The target is the Se/S carrier protein-like domain-containing protein from Eubacteriales.

Target sequence: MNFFVINAKSMTQAEKARLYLARSGIKSVVMRTTGRSGCTFSLKIFGEKGTVCPLLSRVGISCDIPR

Starting antibody Fv, numbered sequentially along each chain: VH: QVQLVQSGAEVKKPGASVKVSCKASGYTFTNNDINWVRQATGQGLEWMGGMEPEEGLTGYAQKFQGRVTMTTNTAISTAYMELSSLRSEDTAVYYCVRSVVYQRSGSLINFFDPWGQGTLVTVSS VL: QSVLTQPPSASGTPGQRVTISCSGSSSNIGRESVSWYQQLPGTAPKLLIYSNNKRPSGVPDRFSGSKSGTSASLAIGGLQSEDEADYYCAALDSSLNTYEVFGGGTRLTVL

This is the structural model for those sequences.
Amino acid sequence: MNFFVINAKSMTQAEKARLYLARSGIKSVVMRTTGRSGCTFSLKIFGEKGTVCPLLSRVGISCDIPR
Amino acid sequence: QVQLVQSGAEVKKPGASVKVSCKASGYTFTNNDINWVRQATGQGLEWMGGMEPEEGLTGYAQKFQGRVTMTTNTAISTAYMELSSLRSEDTAVYYCVRSVVYQRSGSLINFFDPWGQGTLVTVSS
Amino acid sequence: QSVLTQPPSASGTPGQRVTISCSGSSSNIGRESVSWYQQLPGTAPKLLIYSNNKRPSGVPDRFSGSKSGTSASLAIGGLQSEDEADYYCAALDSSLNTYEVFGGGTRLTVL
């Protein structure tokens, strides 16, 4: 199963994106990671970046890929 | 059965704003995005932006960033598009349209159905 | 210039088969499903084909769609006078500033 990860500014933003994708049958998981500046949030999305990111952009969700 | 009914034609002066409404019926309004697409006379279709009504997400085409606002009132199943600082080149028919998106066999299906009847906005001096 | 390229016009006689091409790239048609819209004179567009080749209820089977690589095609068999309309292809596009893109439209004339 192919996946990619995008950064989220907050738990709320990540959950909104997850719920939006779930409406279309696209599975995703919100993740919390600990970094030097505290907790960060990301969304693991099961699908192809080139396919899902245009859908996200259409409703204003940026595909901000972690480094 | 699924239907989008838009507000009537508008005549505006340059510099004014217009707000077009789009009332949905025949489906659960929050299950799908509403998109706005315009068509100048004798021209093609141009996507302006999309609105997800459950979470309040909006995305705008770069050309319209700063001039367009898309909102909804979910209690009455109605979407709105407001375009400000109108110019003569904004004269067009404005359509609301529902997008249907789902994943099947690893492919993302995406299409527009139905379209509203269109709202003519004329911008003239 | 549209991201998806269609011929600006096409023509045929009643009973003929005509095709309308839609040329894109790996960032749209090469990855995304294609839909087609029919716009009769003075009316709103109507969904004609989705998922590359599927017809919604009420669309006659003389309309068919196909996709190969980065190009899509709409075929209309048994051409009728009521098929005179503008036809648009559409797909999501994954390039920078990604969103829904339409072809420039093809005006079909039935001679």

All structures and binding effects here are computed, not measured.

## Variant 1

Carrying heavy-chain S107K and light-chain N52D, the binder is predicted to bind the target more readily. Neither position, in CDR-H3 and CDR-L2 respectively, keeps a lasting target contact before or after. Elsewhere, heavy-chain Gln103 gains a hydrogen bond to the target's Gly25 backbone, while heavy-chain Val101 loses one to target Ser24. This exchange does not clearly explain the gain. Both mutations enter the parent sequence.

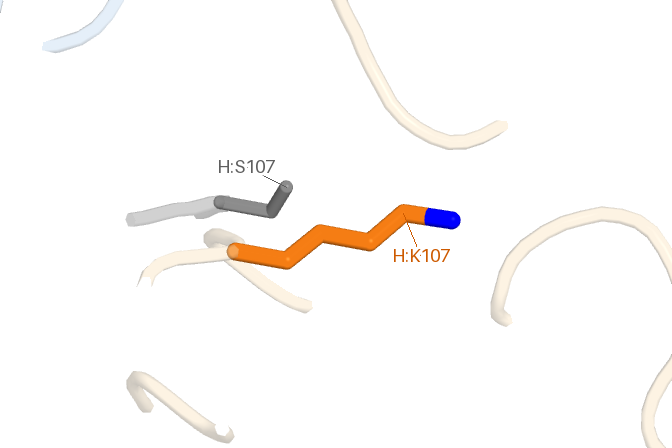
Heavy-chain S107K, old side chain gray and new orange, with no target residue (blue in other close-ups) near enough to draw. Dashes in these pictures mark polar contacts in a single prediction; the discussion ignores those that don't recur across predictions.

## Variant 2

Against the parent sequence, heavy-chain D33M is predicted to make a far poorer binder. Asp33 in CDR-H1 hydrogen-bonds to and rests against target Tyr20, and forms a salt bridge with target Arg23. With methionine, no reliable binding pose emerges, probably because an uncharged, hydrophobic side chain cannot replace the carboxylate's polar interactions.

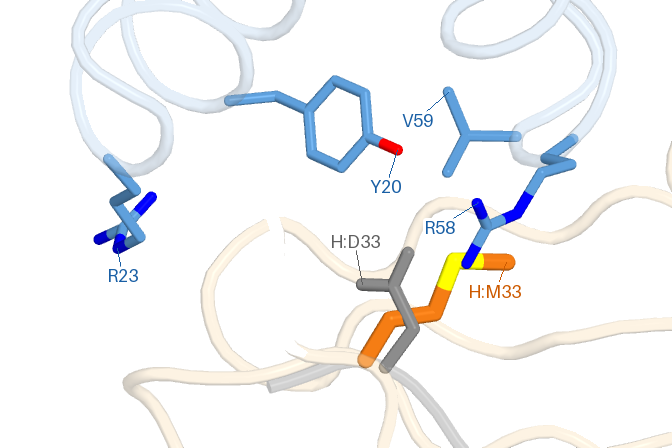
Heavy-chain D33M beside target Tyr20, Arg23, Arg58 and Val59.

## Variant 3

Following heavy-chain N32D and L57P, the target is expected to be bound far worse than by the parent sequence. Asn32 in CDR-H1 only grazes target Arg23, whereas Leu57 in CDR-H2 lies against target Lys16, Tyr20 and Val59. The variant cannot be placed with confidence. Proline may remove that packing and distort the loop, but neither mutation is tested alone.

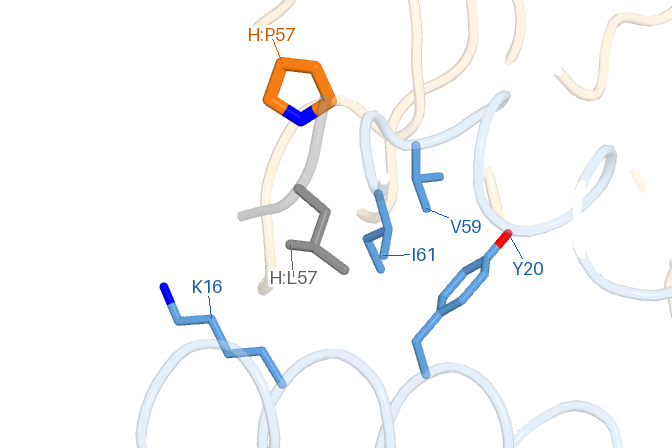
Heavy-chain L57P, laid onto the parent's pose, with target Lys16, Tyr20, Val59 and Ile61.

## Variant 4

When you put heavy-chain T30R into the binder, predicted affinity roughly holds. Threonine and arginine alike only brush target Arg23 from this CDR-H1 position, which suggests a peripheral role. Heavy-chain Glu55 loses its backbone hydrogen bond to target Lys16 at little apparent cost. The mutation is not kept.

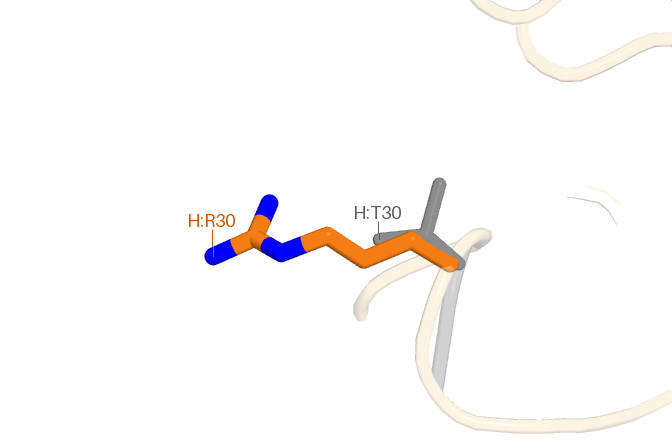
Heavy-chain T30R, with no target residue close enough to draw.

## Variant 5

With the parent sequence as the baseline, heavy-chain G59L sharply lowers predicted affinity. Gly59 in CDR-H2 lightly touches the target from Ser57 to Gly60, and the leucine variant has no dependable pose. A likely reason is that this close approach leaves no room for a bulky side chain.

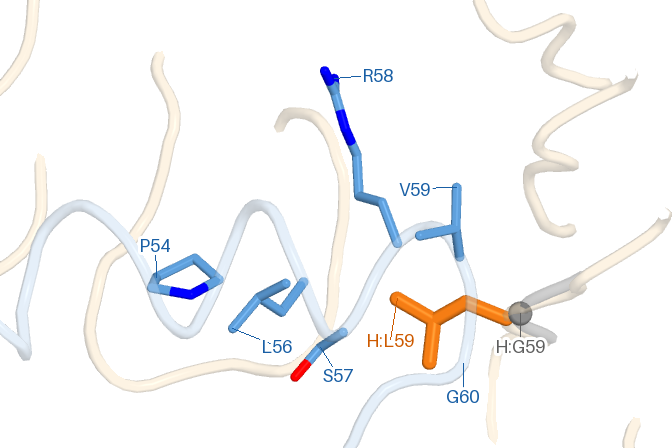
Heavy-chain G59L, laid onto the parent's pose, near target Ser57, Arg58, Val59 and Gly60.

## Variant 6

With heavy-chain S99R and light-chain E32S, the binder is predicted to bind far less readily. Ser99 in CDR-H3 scarcely meets target Arg58. Arginine there hydrogen-bonds to target Tyr20 but presses its positive charge against Arg58. In CDR-L1, Ser32 gives up Glu32's hydrogen bond and packing with target Thr51.

Heavy-chain Asn31 and Asp33 also lose their bonds to target Arg23, as does heavy-chain Thr58 to target Val59. Repulsion and crowding are plausible causes, though either mutation may contribute.

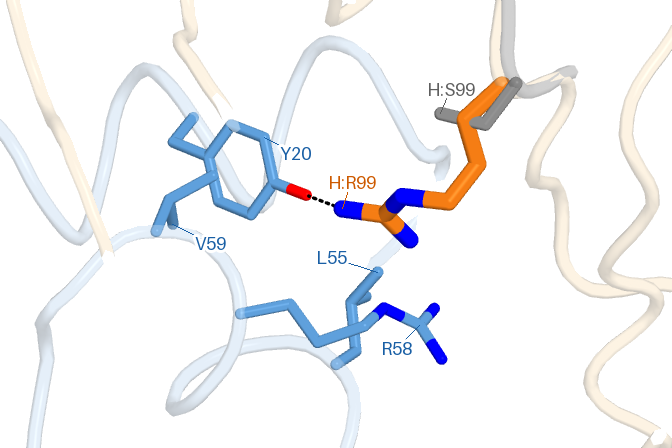
Heavy-chain S99R among target Tyr20, Leu55, Arg58 and Val59.

## Variant 7

Compared with the parent sequence, heavy-chain G59M with light-chain R31L is predicted to give a much poorer binder. In the parent, light-chain Arg31 in CDR-L1 leans on target Gly50, but the variant yields no trustworthy pose to compare. The light-chain effect cannot be separated, though the result fits variant 5 in suggesting little room at heavy-chain position 59.

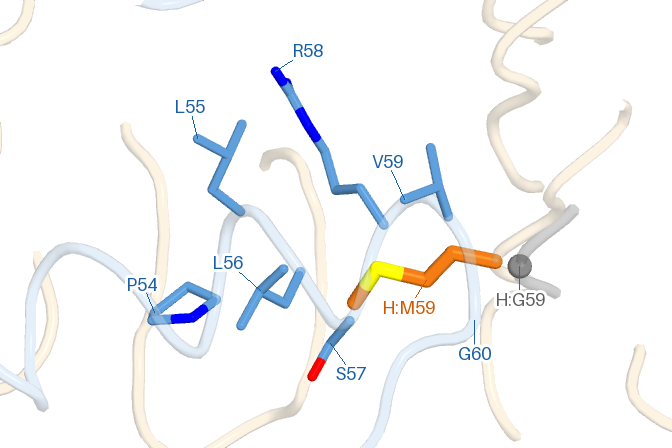
Heavy-chain G59M, laid onto the parent's pose, beside target Pro54 through Gly60.

## Variant 8

After heavy-chain G50D and Q103L, the target is expected to be bound much worse. Gly50 in CDR-H2 just reaches target Arg58. Gln103 in CDR-H3 hydrogen-bonds to the backbone of target Ser24 and Gly25 and rests on target Ile26. The new pose is uncertain, so the cause is open: aspartate may not fit, and leucine cannot make side-chain hydrogen bonds.

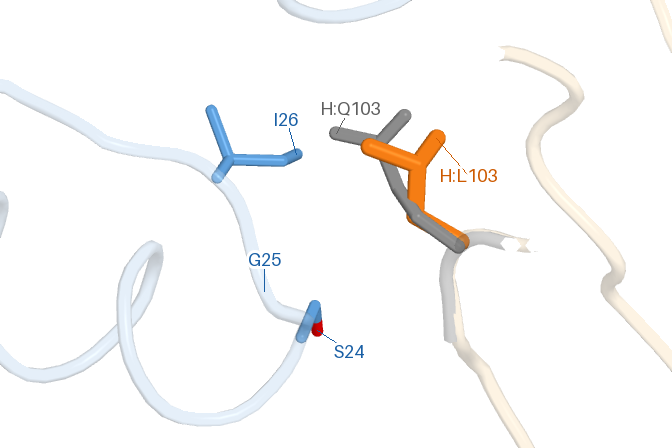
Heavy-chain Q103L, laid onto the parent's pose, with target Ser24, Gly25 and Ile26.

## Variant 9

When heavy-chain T58I and S99A go into the binder, predicted affinity rises. In CDR-H2, Ile58 keeps threonine's backbone hydrogen bond with target Val59 but loses the one with target Gly60. Ala99, like serine, hardly touches target Arg58.

Heavy-chain Glu55 gains packing against target Leu19, while heavy-chain Glu52 and Gln103 lose their contacts with target Val59 and Gly25, respectively. These shifts neither explain the gain nor single out one mutation. Both join the parent sequence.

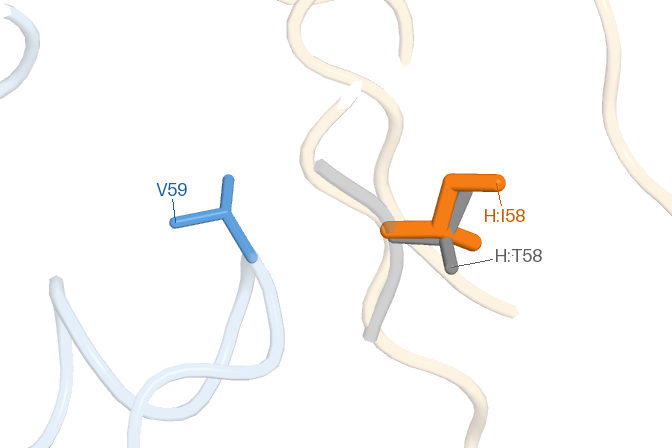
Heavy-chain T58I beside target Val59.

## Variant 10

Relative to the updated parent sequence, heavy-chain Y102L lowers predicted affinity. Both side chains only skim target Ser24, yet light-chain Tyr99 loses its packing against target Ser57 and Arg58. Heavy-chain Tyr102 may therefore act indirectly, perhaps by supporting the shape of its own loop, CDR-H3.

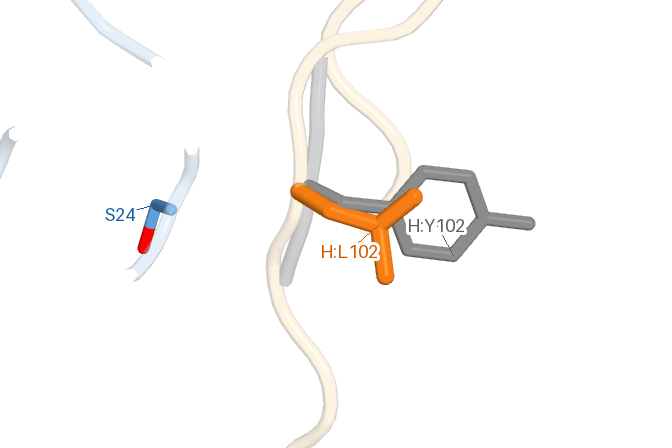
Heavy-chain Y102L beside target Ser24.

## Variant 11

Given light-chain E32Q, the binder is predicted to bind more readily. In the current parent, Glu32 in CDR-L1 only packs against target Thr51. Glutamine keeps that contact and adds hydrogen bonds to the backbone of target Gly50 and Thr51. Its amide has glutamate's reach but can also donate hydrogen bonds, which probably suits this exposed backbone; the serine of variant 6 may be too short. Heavy-chain Gln103 also regains its bond to target Gly25. The mutation is carried forward.

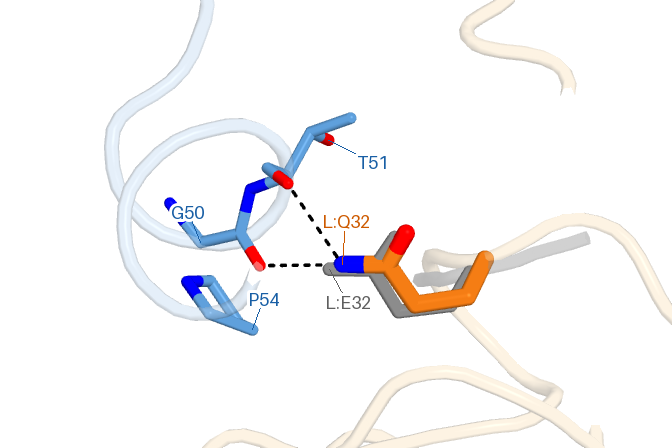
Light-chain E32Q with target Gly50, Thr51 and Pro54.

## Variant 12

Against this parent sequence, heavy-chain G50I is predicted to leave a far poorer binder. Isoleucine packs against target Arg58 and Val59, where glycine made little contact. However, heavy-chain framework Trp47 comes off target Arg58, and heavy-chain Ile58 and Gln103 lose hydrogen bonds to target Val59 and Gly25. The added bulk seems to displace more useful contacts, as aspartate may also do in variant 8.

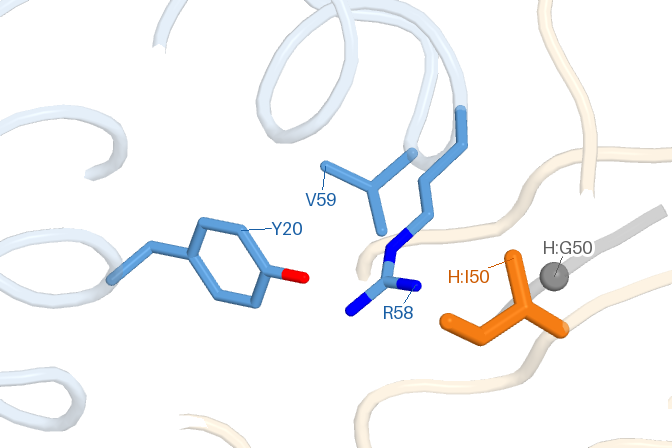
Heavy-chain G50I near target Tyr20, Arg58 and Val59.

## Variant 13

Following heavy-chain L57G and V101I, the target is expected to be bound worse. Leu57 covers target Lys16, Tyr20, Val59 and Ile61, while glycine retains only a faint touch on Val59. In CDR-H3, Ile101 keeps valine's contact with target Leu55 and adds target Ser24. Hydrogen bonds to target Lys16 and Gly25 disappear elsewhere, although one forms with target Arg58. Lost leucine packing is a plausible cause, but it is not isolated.

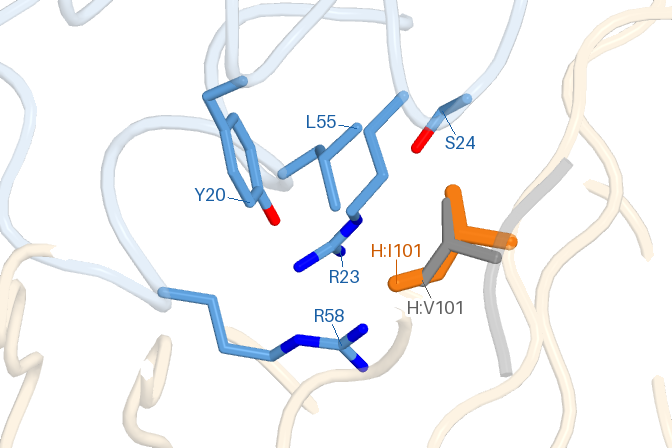
Heavy-chain V101I among target Tyr20, Arg23, Ser24, Leu55 and Arg58.

## Variant 14

When you put light-chain L92D and D93E into CDR-L3, predicted affinity falls. Leu92 sits against target Pro54, Leu55 and Arg58. Aspartate forms a salt bridge with Arg58 but keeps only the Pro54 packing, while position 93 stays marginal. Heavy-chain Leu108 also loses target Leu55, and light-chain Gln32 its bond to target Thr51. The salt bridge and new contacts with target Ser24 and Gly50 apparently do not repay these losses.

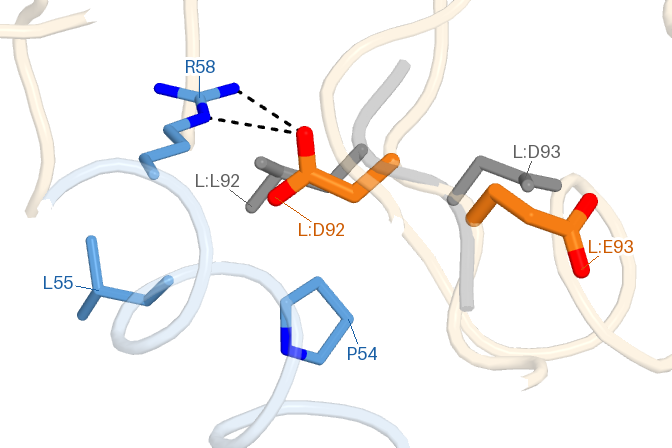
Light-chain L92D and D93E beside target Pro54, Leu55 and Arg58.

## Variant 15

Heavy-chain N31S keeps predicted affinity near the parent's baseline. Asparagine and serine both hydrogen-bond to target Arg23 through the CDR-H1 backbone, which probably explains the tolerance. The parent sequence retains Asn31.

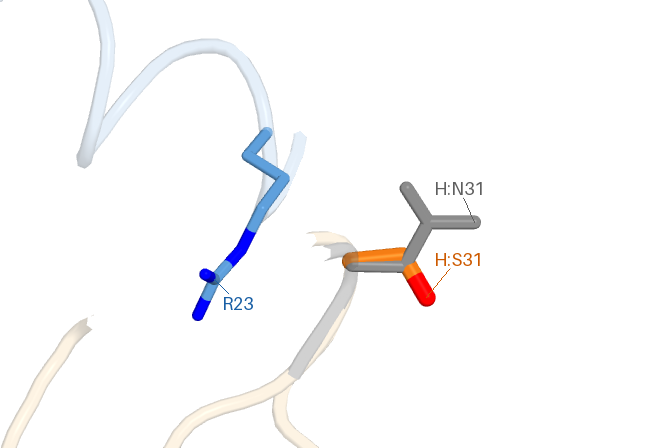
Heavy-chain N31S beside target Arg23.

## The final design and the target's preferences

The best design is variant 11, which carries heavy-chain T58I, S99A and S107K with light-chain E32Q and N52D. It is predicted to bind far better than the start, with a confidently modelled interface.

Final sequence: VH: QVQLVQSGAEVKKPGASVKVSCKASGYTFTNNDINWVRQATGQGLEWMGGMEPEEGLIGYAQKFQGRVTMTTNTAISTAYMELSSLRSEDTAVYYCVRAVVYQRSGKLINFFDPWGQGTLVTVSS VL: QSVLTQPPSASGTPGQRVTISCSGSSSNIGRQSVSWYQQLPGTAPKLLIYSDNKRPSGVPDRFSGSKSGTSASLAIGGLQSEDEADYYCAALDSSLNTYEVFGGGTRLTVL

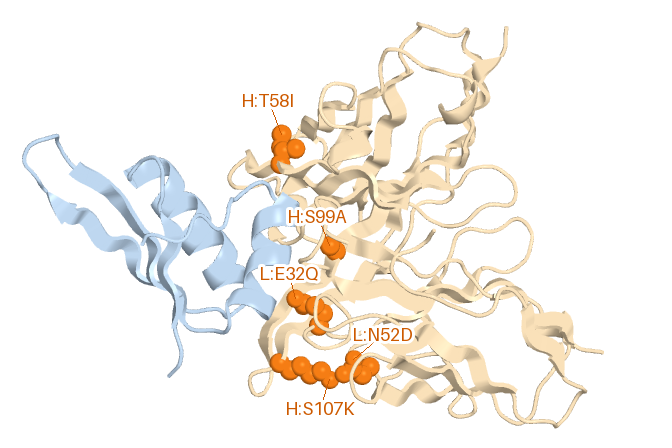
The final complex, target pale blue and binder pale orange, with side chains that differ from the start as orange spheres.

The predictions favor acidic partners for the target's interface arginines: heavy-chain Asp33 and Glu52 for Arg23, and light-chain Glu100 for Arg58, which heavy-chain Trp47 and Asn110 and light-chain Tyr99 also engage. Of these, only Asp33 is tested directly. They also favor hydrophobic packing from heavy-chain Leu57 and light-chain Leu92, although that evidence comes from paired mutations. Glutamine at light-chain 32, and probably heavy-chain 103, suits the target's exposed backbone.

Predicted binding is best with glycine at heavy-chain 50 and 59, a small residue at 99 and tyrosine at 102, while heavy-chain 30 and 31 tolerate the changes tried. The predictions argue against adding bulk or positive charge near target Arg58, and against trading established packing for an extra salt bridge.